The target is a cold shock domain-containing protein from bacteria: MTHEDREIVDCQGTVKWFDPKKGFGFVVGPDQQDIFIHYSKIIGEGFRVLKDGSAVTYSATLTDKGWHATKVERTDPEEAEIQVVAKRAHARSPRR
The starting binder, an 85-residue minibinder: DDEDIDVTAEDVEDAIFVAAKVLTENGGDDIPLKEFVEAVLDRLKDDPNLRKLVKQVAKKLDDDSNADDLIDVLVELEEKLEKKS

Modelled complex:
């Protein structure tokens, strides 16, 4: 009957940032808008956190405060990270 | 004495949302409480209930508090309201 411009349904997006201590963050929407994510909207098995830059599938509604996710699901559960031992590496001071 | 906040978990989540937008604009969560509250209230000019909520939470925090402390209280409040249902 009507197509609502106030909804996003099952769209792919990228996590802009997510603070696991506070339980919220944002994804970047298809029109480069910020979409707020509360941890309670993260679905699927396991932990309710997201990694910055990871891919998600999400739905959202437009509120008077902005876009607000209604559900978010990780599409890539991998989270490998390489620990760099040295600081900014210039070859000038390797001795100490 | 009887200045209880009568808000829902959804109301508190909206306050968290606005606070998170202010954090995104300022690039950090160590913003001093006074400056942070002013920015949040500016975004809430059309929402007197949320303005009252933010002011009451901020009033209970020490002068040395920051944006992170305000948001932690809001997050804790939201969790309590969800459990009461």
């Amino acid at each position: 009957m009507t197509h609502e411009d106030r909804e996003i349904v099952d769209c792919q997006g990228t996590v802009k940032w997510f603070d696991p201590k506070k339980g919220f963050g944002f994804v970047v929407g298809p029109d480069q808008q910020d979409i707020f994510i509360h941890y309670s909207k993260i679905i699927g098995e396991g932990f309710r956190v997201l990694k910055d830059g990871s891919a998600v599938t999400y739905s959202a509604t437009l509120t008077d405060k902005g876009w607000h996710a209604t559900k978010v699901e990780r599409t890539d559960p991998e989270e490998a990270e390489i620990q760099v031992v040295a600081k900014r590496a210039h070859a000038r001071s390797p001795r100490r | 004495d009887d200045e209880d906040i009568d808000v829902t978990a959804e109301d508190v989540e909206d306050a968290i949302f606005v606070a998170a937008k202010v954090l995104t604009e300022n690039g950090g969560d160590d913003i001093p409480l006074k400056e942070f509250v002013e920015a949040v209230l500016d975004r809430l000019k059309d929402d007197p209930n949320l303005r009252k909520l933010v002011k009451q939470v901020a009033k209970k925090l020490d002068d040395d508090s920051n944006a992170d402390d305000l948001i932690d209280v809001l997050v804790e409040l939201e969790e309590k309201l969800e459990k009461k249902s």
Every structure, contact and change in binding described here was computed; none was measured.

The first design carried three mutations on helix 1: Glu13Leu, Asp14Arg and Ala20Leu. It was predicted to bind far more weakly than the starting binder, which stayed the working design. Before the change, Glu13 lay against the target's His38, paired its charge with Lys41 and hydrogen-bonded to His68; Asp14 only grazed His68, and Ala20 sat against Phe24 and Phe26. The variant could not be placed on the target with any confidence, so its new contacts are unknown. One plausible cause is that leucine was too bulky where alanine had fitted between helix and aromatic rings, but the three mutations were not separated.

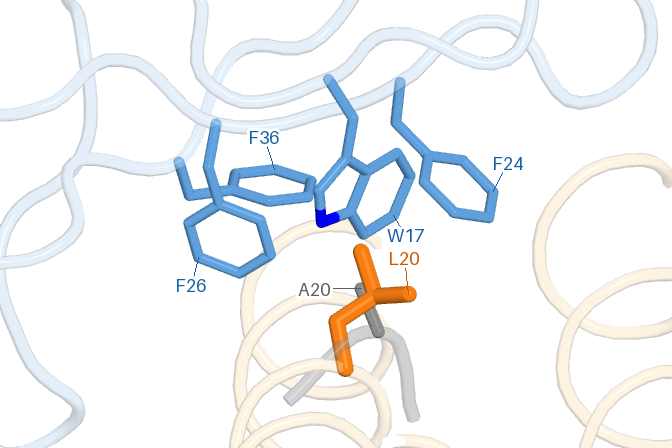
Ala20Leu near the target's Trp17, Phe24, Phe26 and Phe36, with the old side chain in gray, the new one in orange and the target's residues in blue. These views use one predicted model apiece and draw its polar contacts as dashes; only those that persist from model to model count as bonds in the text.

Next came Glu13Ser and Val18Leu on helix 1, with Glu82Asp on helix 4. This design came out behind in the prediction, and the starting binder was kept. Ser13 lost the salt bridge to the target's Lys41 and the hydrogen bond to His68, keeping only light contact with Phe36, His38 and His68. Leu18 still covered Lys65, as Val18 had, while residue 82 moved from the edge of Tyr39 to that of Ser40. The likeliest cost was at position 13, where serine is small and uncharged, although Ile71 also lost its contact with Lys22.

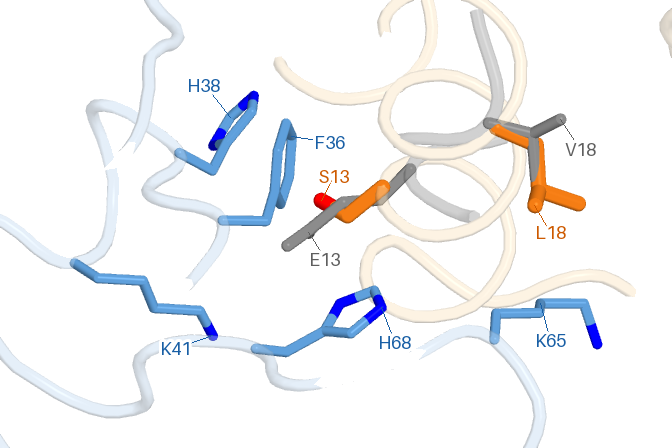
Glu13Ser and Val18Leu beside the target's Phe36, His38, Lys41, Lys65 and His68.

Four helix 1 mutations followed: Asp14Ser, Phe17Ile, Lys21Glu and Leu23Asp. Predicted affinity fell sharply, and the starting binder remained the working design. Phe17 had spread over the target's Phe36, Lys65, Gly66, Trp67 and His68, while Lys21 had covered Phe26 and hydrogen-bonded to the backbone of Lys65. Leu23 had no steady contact with the target. No reliable placement emerged for the variant, so the contacts cannot say which change did the harm. Reversing the charge at position 21 and adding one at position 23 are both possible causes.

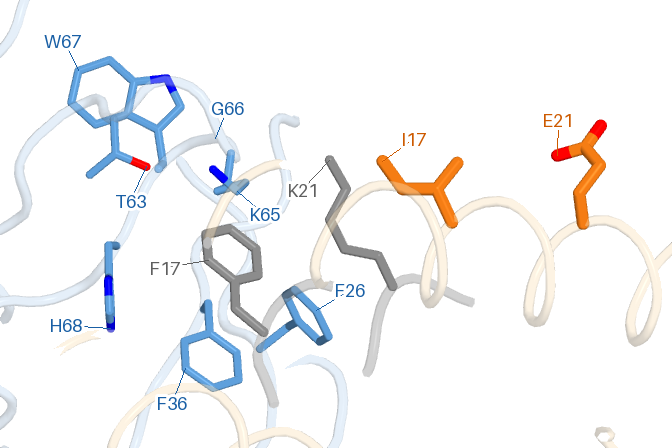
Phe17Ile and Lys21Glu, laid onto the earlier design's pose, near the target's Phe26, Phe36, Lys65, Trp67 and His68.

The next design combined Glu13Asn and Phe17Leu on helix 1 with Glu78Asp and Glu82Asp on helix 4. It was predicted to be essentially neutral, so the starting binder was again retained. Asn13 gave up the salt bridge to the target's Lys41 and the hydrogen bond to His68, but still lay against His38 and added Phe36. Leu17 kept Phe36, Lys65, Gly66 and His68, losing only Trp67. Asp78 preserved both the hydrogen bond and the packing at His38. New contacts from Asp14, Leu50 and Val75 may have offset the losses.

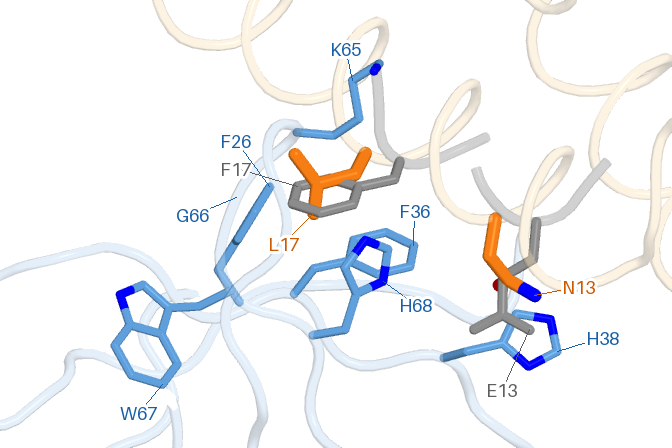
Phe17Leu and Glu13Asn around the target's Phe36, His38, Lys65, Trp67 and His68.

Two helix 1 mutations, Lys21Arg and Thr24Asn, were then joined by Lys52Arg on helix 3. This design came out ahead in the prediction and became the working design. Arg21 stayed against the target's Phe26 and hydrogen-bonded to the backbone of Asp34, Lys65 and Trp67, where lysine had reached only Lys65. Thr24 had merely brushed its neighbors; Asn24 hydrogen-bonded to Lys16, Trp17 and Asp34 and lay against Trp17 and Phe26. Residue 52 had no steady target contact before or after. The added polar contacts at positions 21 and 24 probably helped, though their shares are unknown, and they outweighed the loss of Glu13's salt bridge to Lys41.

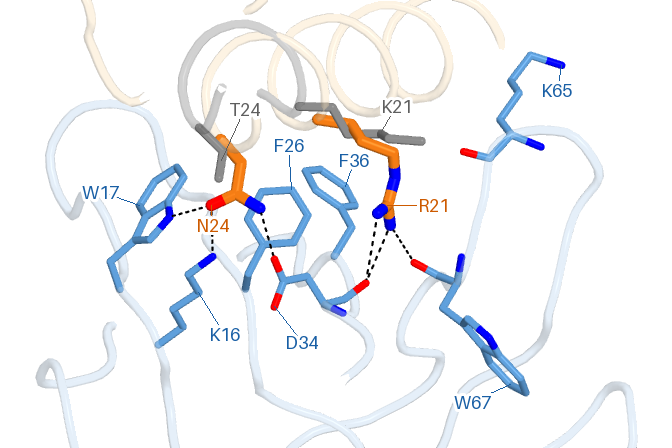
Lys21Arg and Thr24Asn near the target's Lys16, Trp17, Phe26, Asp34, Lys65 and Trp67.

On this new background came Glu13Asp, Phe17Tyr and, on helix 4, Asp68Asn. The combination was computed to be unfavorable, and the working design did not change. Asp13 lost steady contact with the target, including the packing on His38 and the hydrogen bond to His68. Tyr17 gained hydrogen bonds to the backbone of Lys65 and Trp67 but no longer covered Gly66, Trp67 or His68. Asn68 replaced a salt bridge to Lys22 with a hydrogen bond. Aspartate's shorter side chain may explain the loss at position 13; the penalty as a whole cannot be assigned to one mutation.

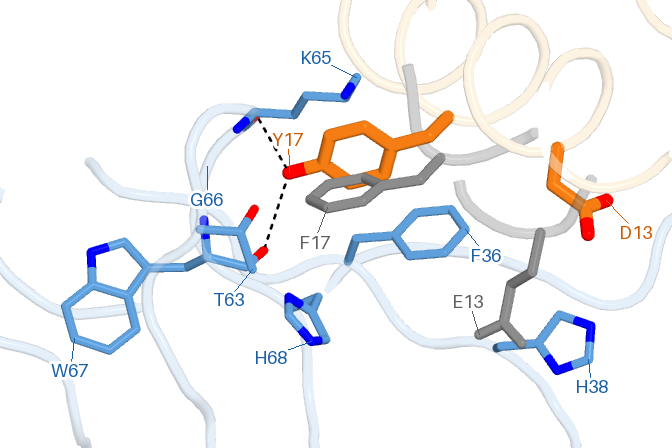
Phe17Tyr and Glu13Asp beside the target's Phe36, His38, Lys65, Gly66, Trp67 and His68.

The following design paired Leu23Trp on helix 1 with Gly28Arg in the loop after it, plus Asp68Ser on helix 4. It was predicted to bind more tightly, and its mutations were carried forward. Leu23 and Gly28 had made no steady contact with the target. Trp23 now covered Trp17, Lys22 and Phe24, and Arg28 lay along Trp17. Ser68 gave up the salt bridge to Lys22, keeping only slight contact. Large side chains reaching an aromatic patch probably more than repaid that lost charge pair, but the gain belongs to the three mutations together.

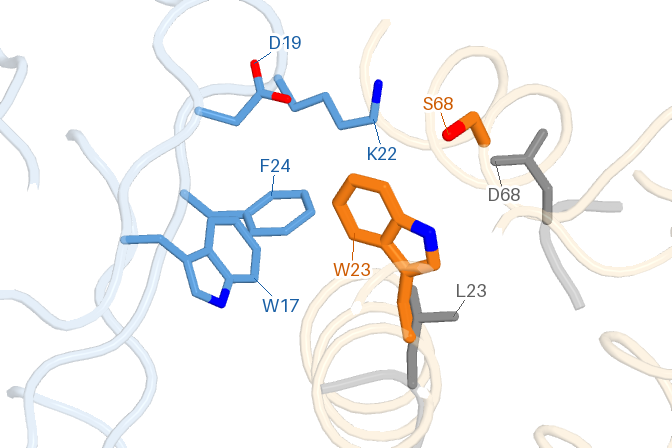
Leu23Trp and Asp68Ser near the target's Trp17, Asp19, Lys22 and Phe24.

Arg21Leu, Arg28Phe and Leu50Gln were introduced next, on helix 1, in the following loop and on helix 3. Predicted affinity fell, so the working design stood. Leu21 kept its contact with the target's Phe26 but lost all the hydrogen bonds that arginine had made to the backbone of Asp34, Lys65 and Trp67. Phe28 held on to Trp17, while Gln50 lost its packing on Lys65. The lost contacts fit the weaker prediction, but which one mattered most remains open.

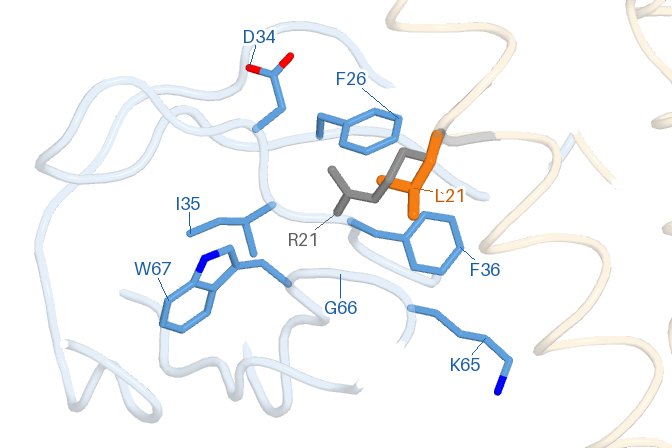
Arg21Leu near the target's Phe26, Asp34, Lys65 and Trp67.

Another helix 1 set brought Asp14Phe, Phe17Tyr and Ala20Pro together. It was predicted to be strongly deleterious, leaving the working design unchanged. Phe14 gained packing on the target's Lys65, but Tyr17 kept only Phe36 and His68 of phenylalanine's broader footprint. Pro20 still touched Phe24, Phe26 and Phe36, so its direct contacts do not reveal a problem. Proline is poorly suited to the middle of a helix, and a disturbed helix 1 would fit the contacts lost by Glu13 and Ile16 nearby.

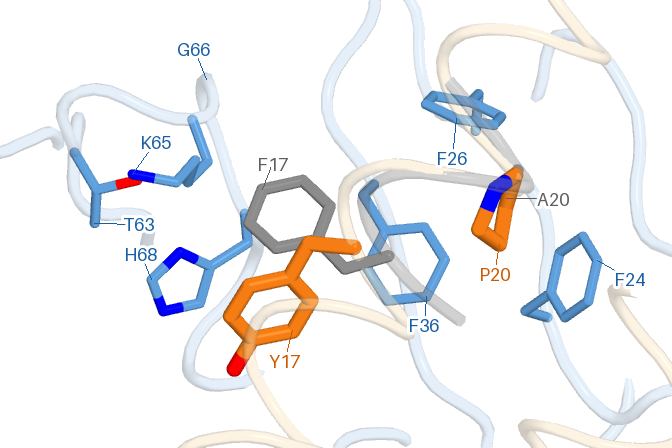
Phe17Tyr and Ala20Pro around the target's Phe24, Phe26, Phe36, Lys65 and His68.

Asp47Pro, in a loop, was then tested with Asp72Asn and Glu78Asp on helix 4. The trio came out behind in the prediction and was not kept. Pro47 lost the salt bridge that aspartate had made to the target's Lys65. Asn72 turned a salt bridge with Lys22 into a hydrogen bond, and Asp78 lost its hydrogen bond to His38. Removing two negative charges that faced lysines probably weakened the modelled attraction, though the shorter side chain at position 78 may also have contributed.

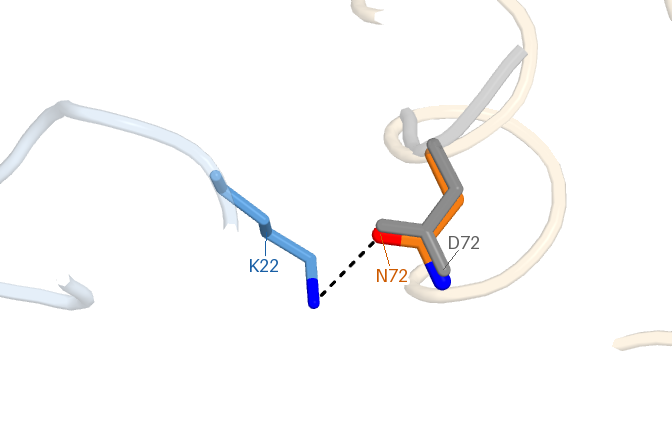
Asp72Asn beside the target's Lys22.

The next three mutations were Glu13Leu on helix 1, Arg28Tyr in the loop and Glu82His on helix 4. Predicted affinity dropped heavily, and the working design was retained. There, Glu13 had rested against the target's His38, Arg28 had covered Trp17, and Glu82 had hydrogen-bonded to Tyr39. The model offered no dependable arrangement for the variant, so the fate of these contacts is unknown. Leucine cannot replace glutamate's charge or polarity, a possible drawback beside histidines, but the result does not isolate position 13.

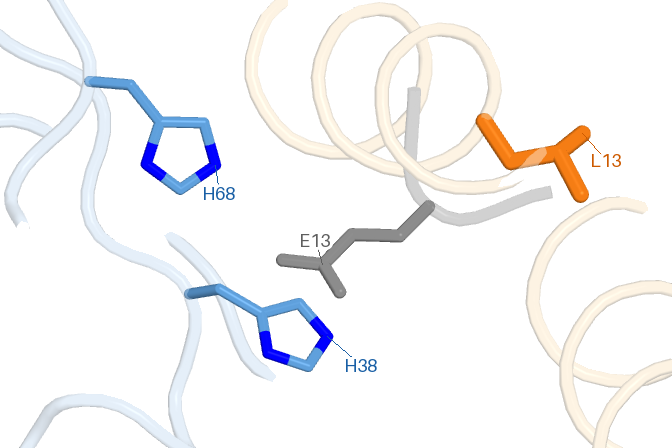
Glu13Leu, laid onto the earlier design's pose, near the target's His38 and His68.

Val18Thr on helix 1 was combined with Leu74Asp, Glu79Gln and Lys83Ala on helix 4. The design was predicted to bind much more weakly, and nothing was carried forward. Val18 had covered the target's Lys65; the other three residues had no steady contact with the target. Again the variant had no trustworthy placement, and the earlier contacts explain little. Putting a charge in place of oily Leu74 may have unsettled the binder itself, but that is only a possibility.

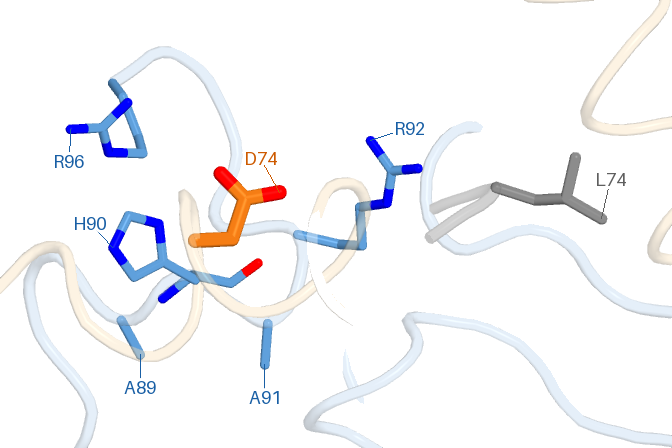
Leu74Asp, laid onto the earlier design's pose, with the target's Ala89, His90, Ala91, Arg92 and Arg96.

Helix 4 then received Ser68Tyr, Ile71Gln and Val75Tyr. This was computed to be highly unfavorable, and the working design held. Tyr68 gained packing on the target's Lys22, and Gln71 still touched Lys22 and Phe24. Tyr75 left Lys22 for Tyr39. Elsewhere, Arg21 lost its hydrogen bond to the backbone of Trp67 and Trp23 lost Lys22. Polar glutamine is probably a poorer partner than isoleucine for Phe24, but two added tyrosines prevent a clear verdict on any one position.

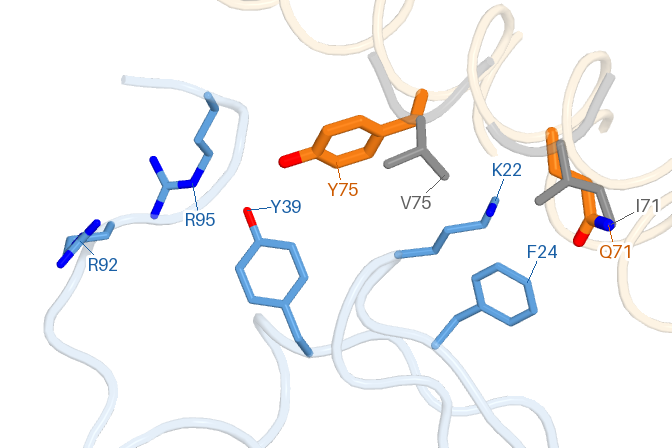
Ile71Gln and Val75Tyr near the target's Lys22, Phe24, Tyr39, Arg92 and Arg95.

Arg21Lys and Asn24His on helix 1 were next combined with Ser68Asp and Glu79Arg on helix 4. Predicted affinity fell by a large margin, so the working design was unchanged. Arg21 and Asn24 had supplied hydrogen bonds to the target's Lys16, Trp17, Asp34, Lys65 and Trp67 between them. With no confident placement for the variant, it is unclear which were lost. Lys21 and Asp68 had both appeared in earlier working designs, which makes His24 or Arg79 a likelier source of trouble, though not a proven one.

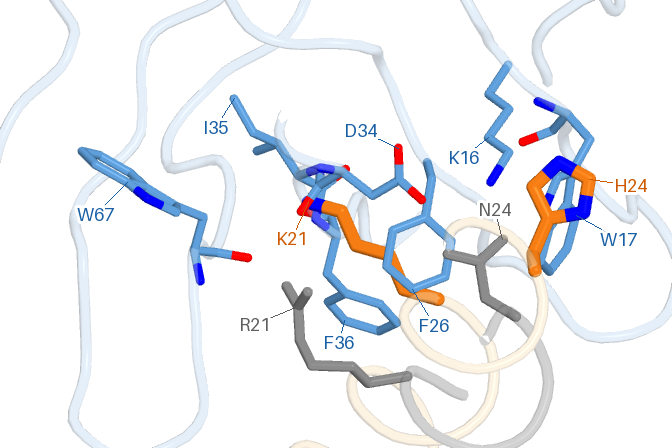
Asn24His and Arg21Lys, laid onto the earlier design's pose, near the target's Lys16, Trp17, Phe26, Asp34 and Trp67.

Ala20Val on helix 1 and Leu44Glu in a loop were joined by Glu79Asp and Lys83Glu on helix 4. Together they were predicted to be deleterious, and the working design remained in place. Val20 still touched the target's Phe24, Phe26 and Phe36, and Glu44 even gained a salt bridge to Lys65. Residues 79 and 83 stayed clear of the target. However, Glu13 lost His38 and Ile71 lost Lys22. Valine's extra bulk may have shifted the fit, but the contacts do not settle the matter.

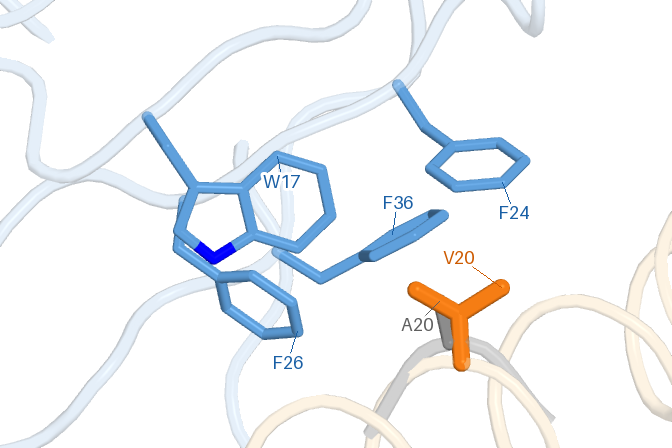
Ala20Val near the target's Trp17, Phe24, Phe26 and Phe36.

Another design brought together Glu3Tyr, Arg21Leu, Asp47Glu and Ser65Ala, with only position 21 on a helix and the others in loops. It came out ahead in the prediction and replaced the working design. Leu21 kept the target's Phe26 but again lost the hydrogen bonds to the backbone of Asp34, Lys65 and Trp67. Glu47 retained the salt bridge to Lys65 and added packing on it, despite sitting near the like-charged Asp64. Residues 3 and 65 had no steady target contact before or after. Glutamate's longer side chain may have helped, but the contacts do not fully explain the gain or show that Leu21 caused it.

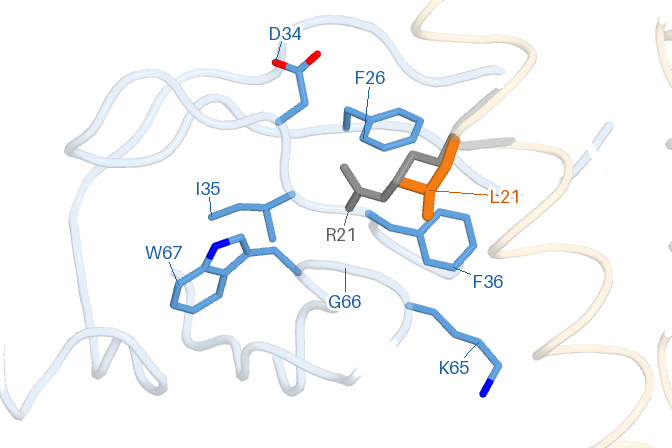
Arg21Leu near the target's Phe26, Asp34, Phe36, Lys65 and Trp67.

This was the best design overall, predicted to bind far more tightly than the starting binder: DDYDIDVTAEDVEDAIFVAALVWNENGRDDIPLKEFVEAVLDRLKDEPNLRRLVKQVAKKLDDDANASDLIDVLVELEEKLEKKS

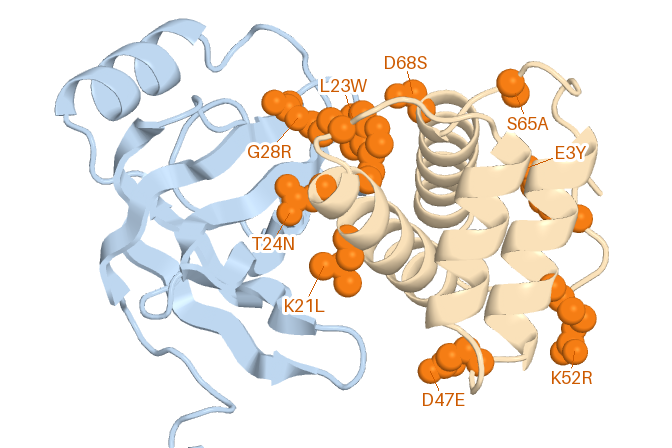
The whole final complex, with the target in pale blue, the binder in pale orange and the side chains that differ from the start as orange spheres.

What this target wants, on these predictions, is a helix 1 that fits closely over its aromatic surface. Position 20 favors small alanine: leucine, proline and valine all appeared in weaker designs, though never alone. Position 17 favors a broad, oily side chain. Phenylalanine was kept throughout, leucine appeared in a neutral design, and both designs with tyrosine fell behind. Tryptophan at 23 and asparagine at 24 reach Trp17 and its neighbors, and both arrived in improved designs. Arginine at 28 also meets Trp17; phenylalanine and tyrosine there came with losses, but in mixed company.

Around this center, charge matters. Acidic residues at 47 and 72 suit the target's Lys65 and Lys22, and glutamate at 13 suits its histidines better than leucine, serine or aspartate appeared to; asparagine was tolerated in one neutral combination. On helix 4, isoleucine at 71 and valine at 75 supply oily contact, while glutamates at 78 and 82 can hydrogen-bond to His38 and Tyr39. Position 21 remains unsettled: arginine entered with one gain, while leucine appeared in both a weaker design and the best one.

The predictions therefore favor filling open space beside Trp17 and Phe24, keeping acids opposite the lysines, and avoiding extra bulk or proline at position 20. They also advise caution with charges in place of oily residues, even where the target is not touched. Because the mutations came in groups, these are leads to test one at a time, not settled rules.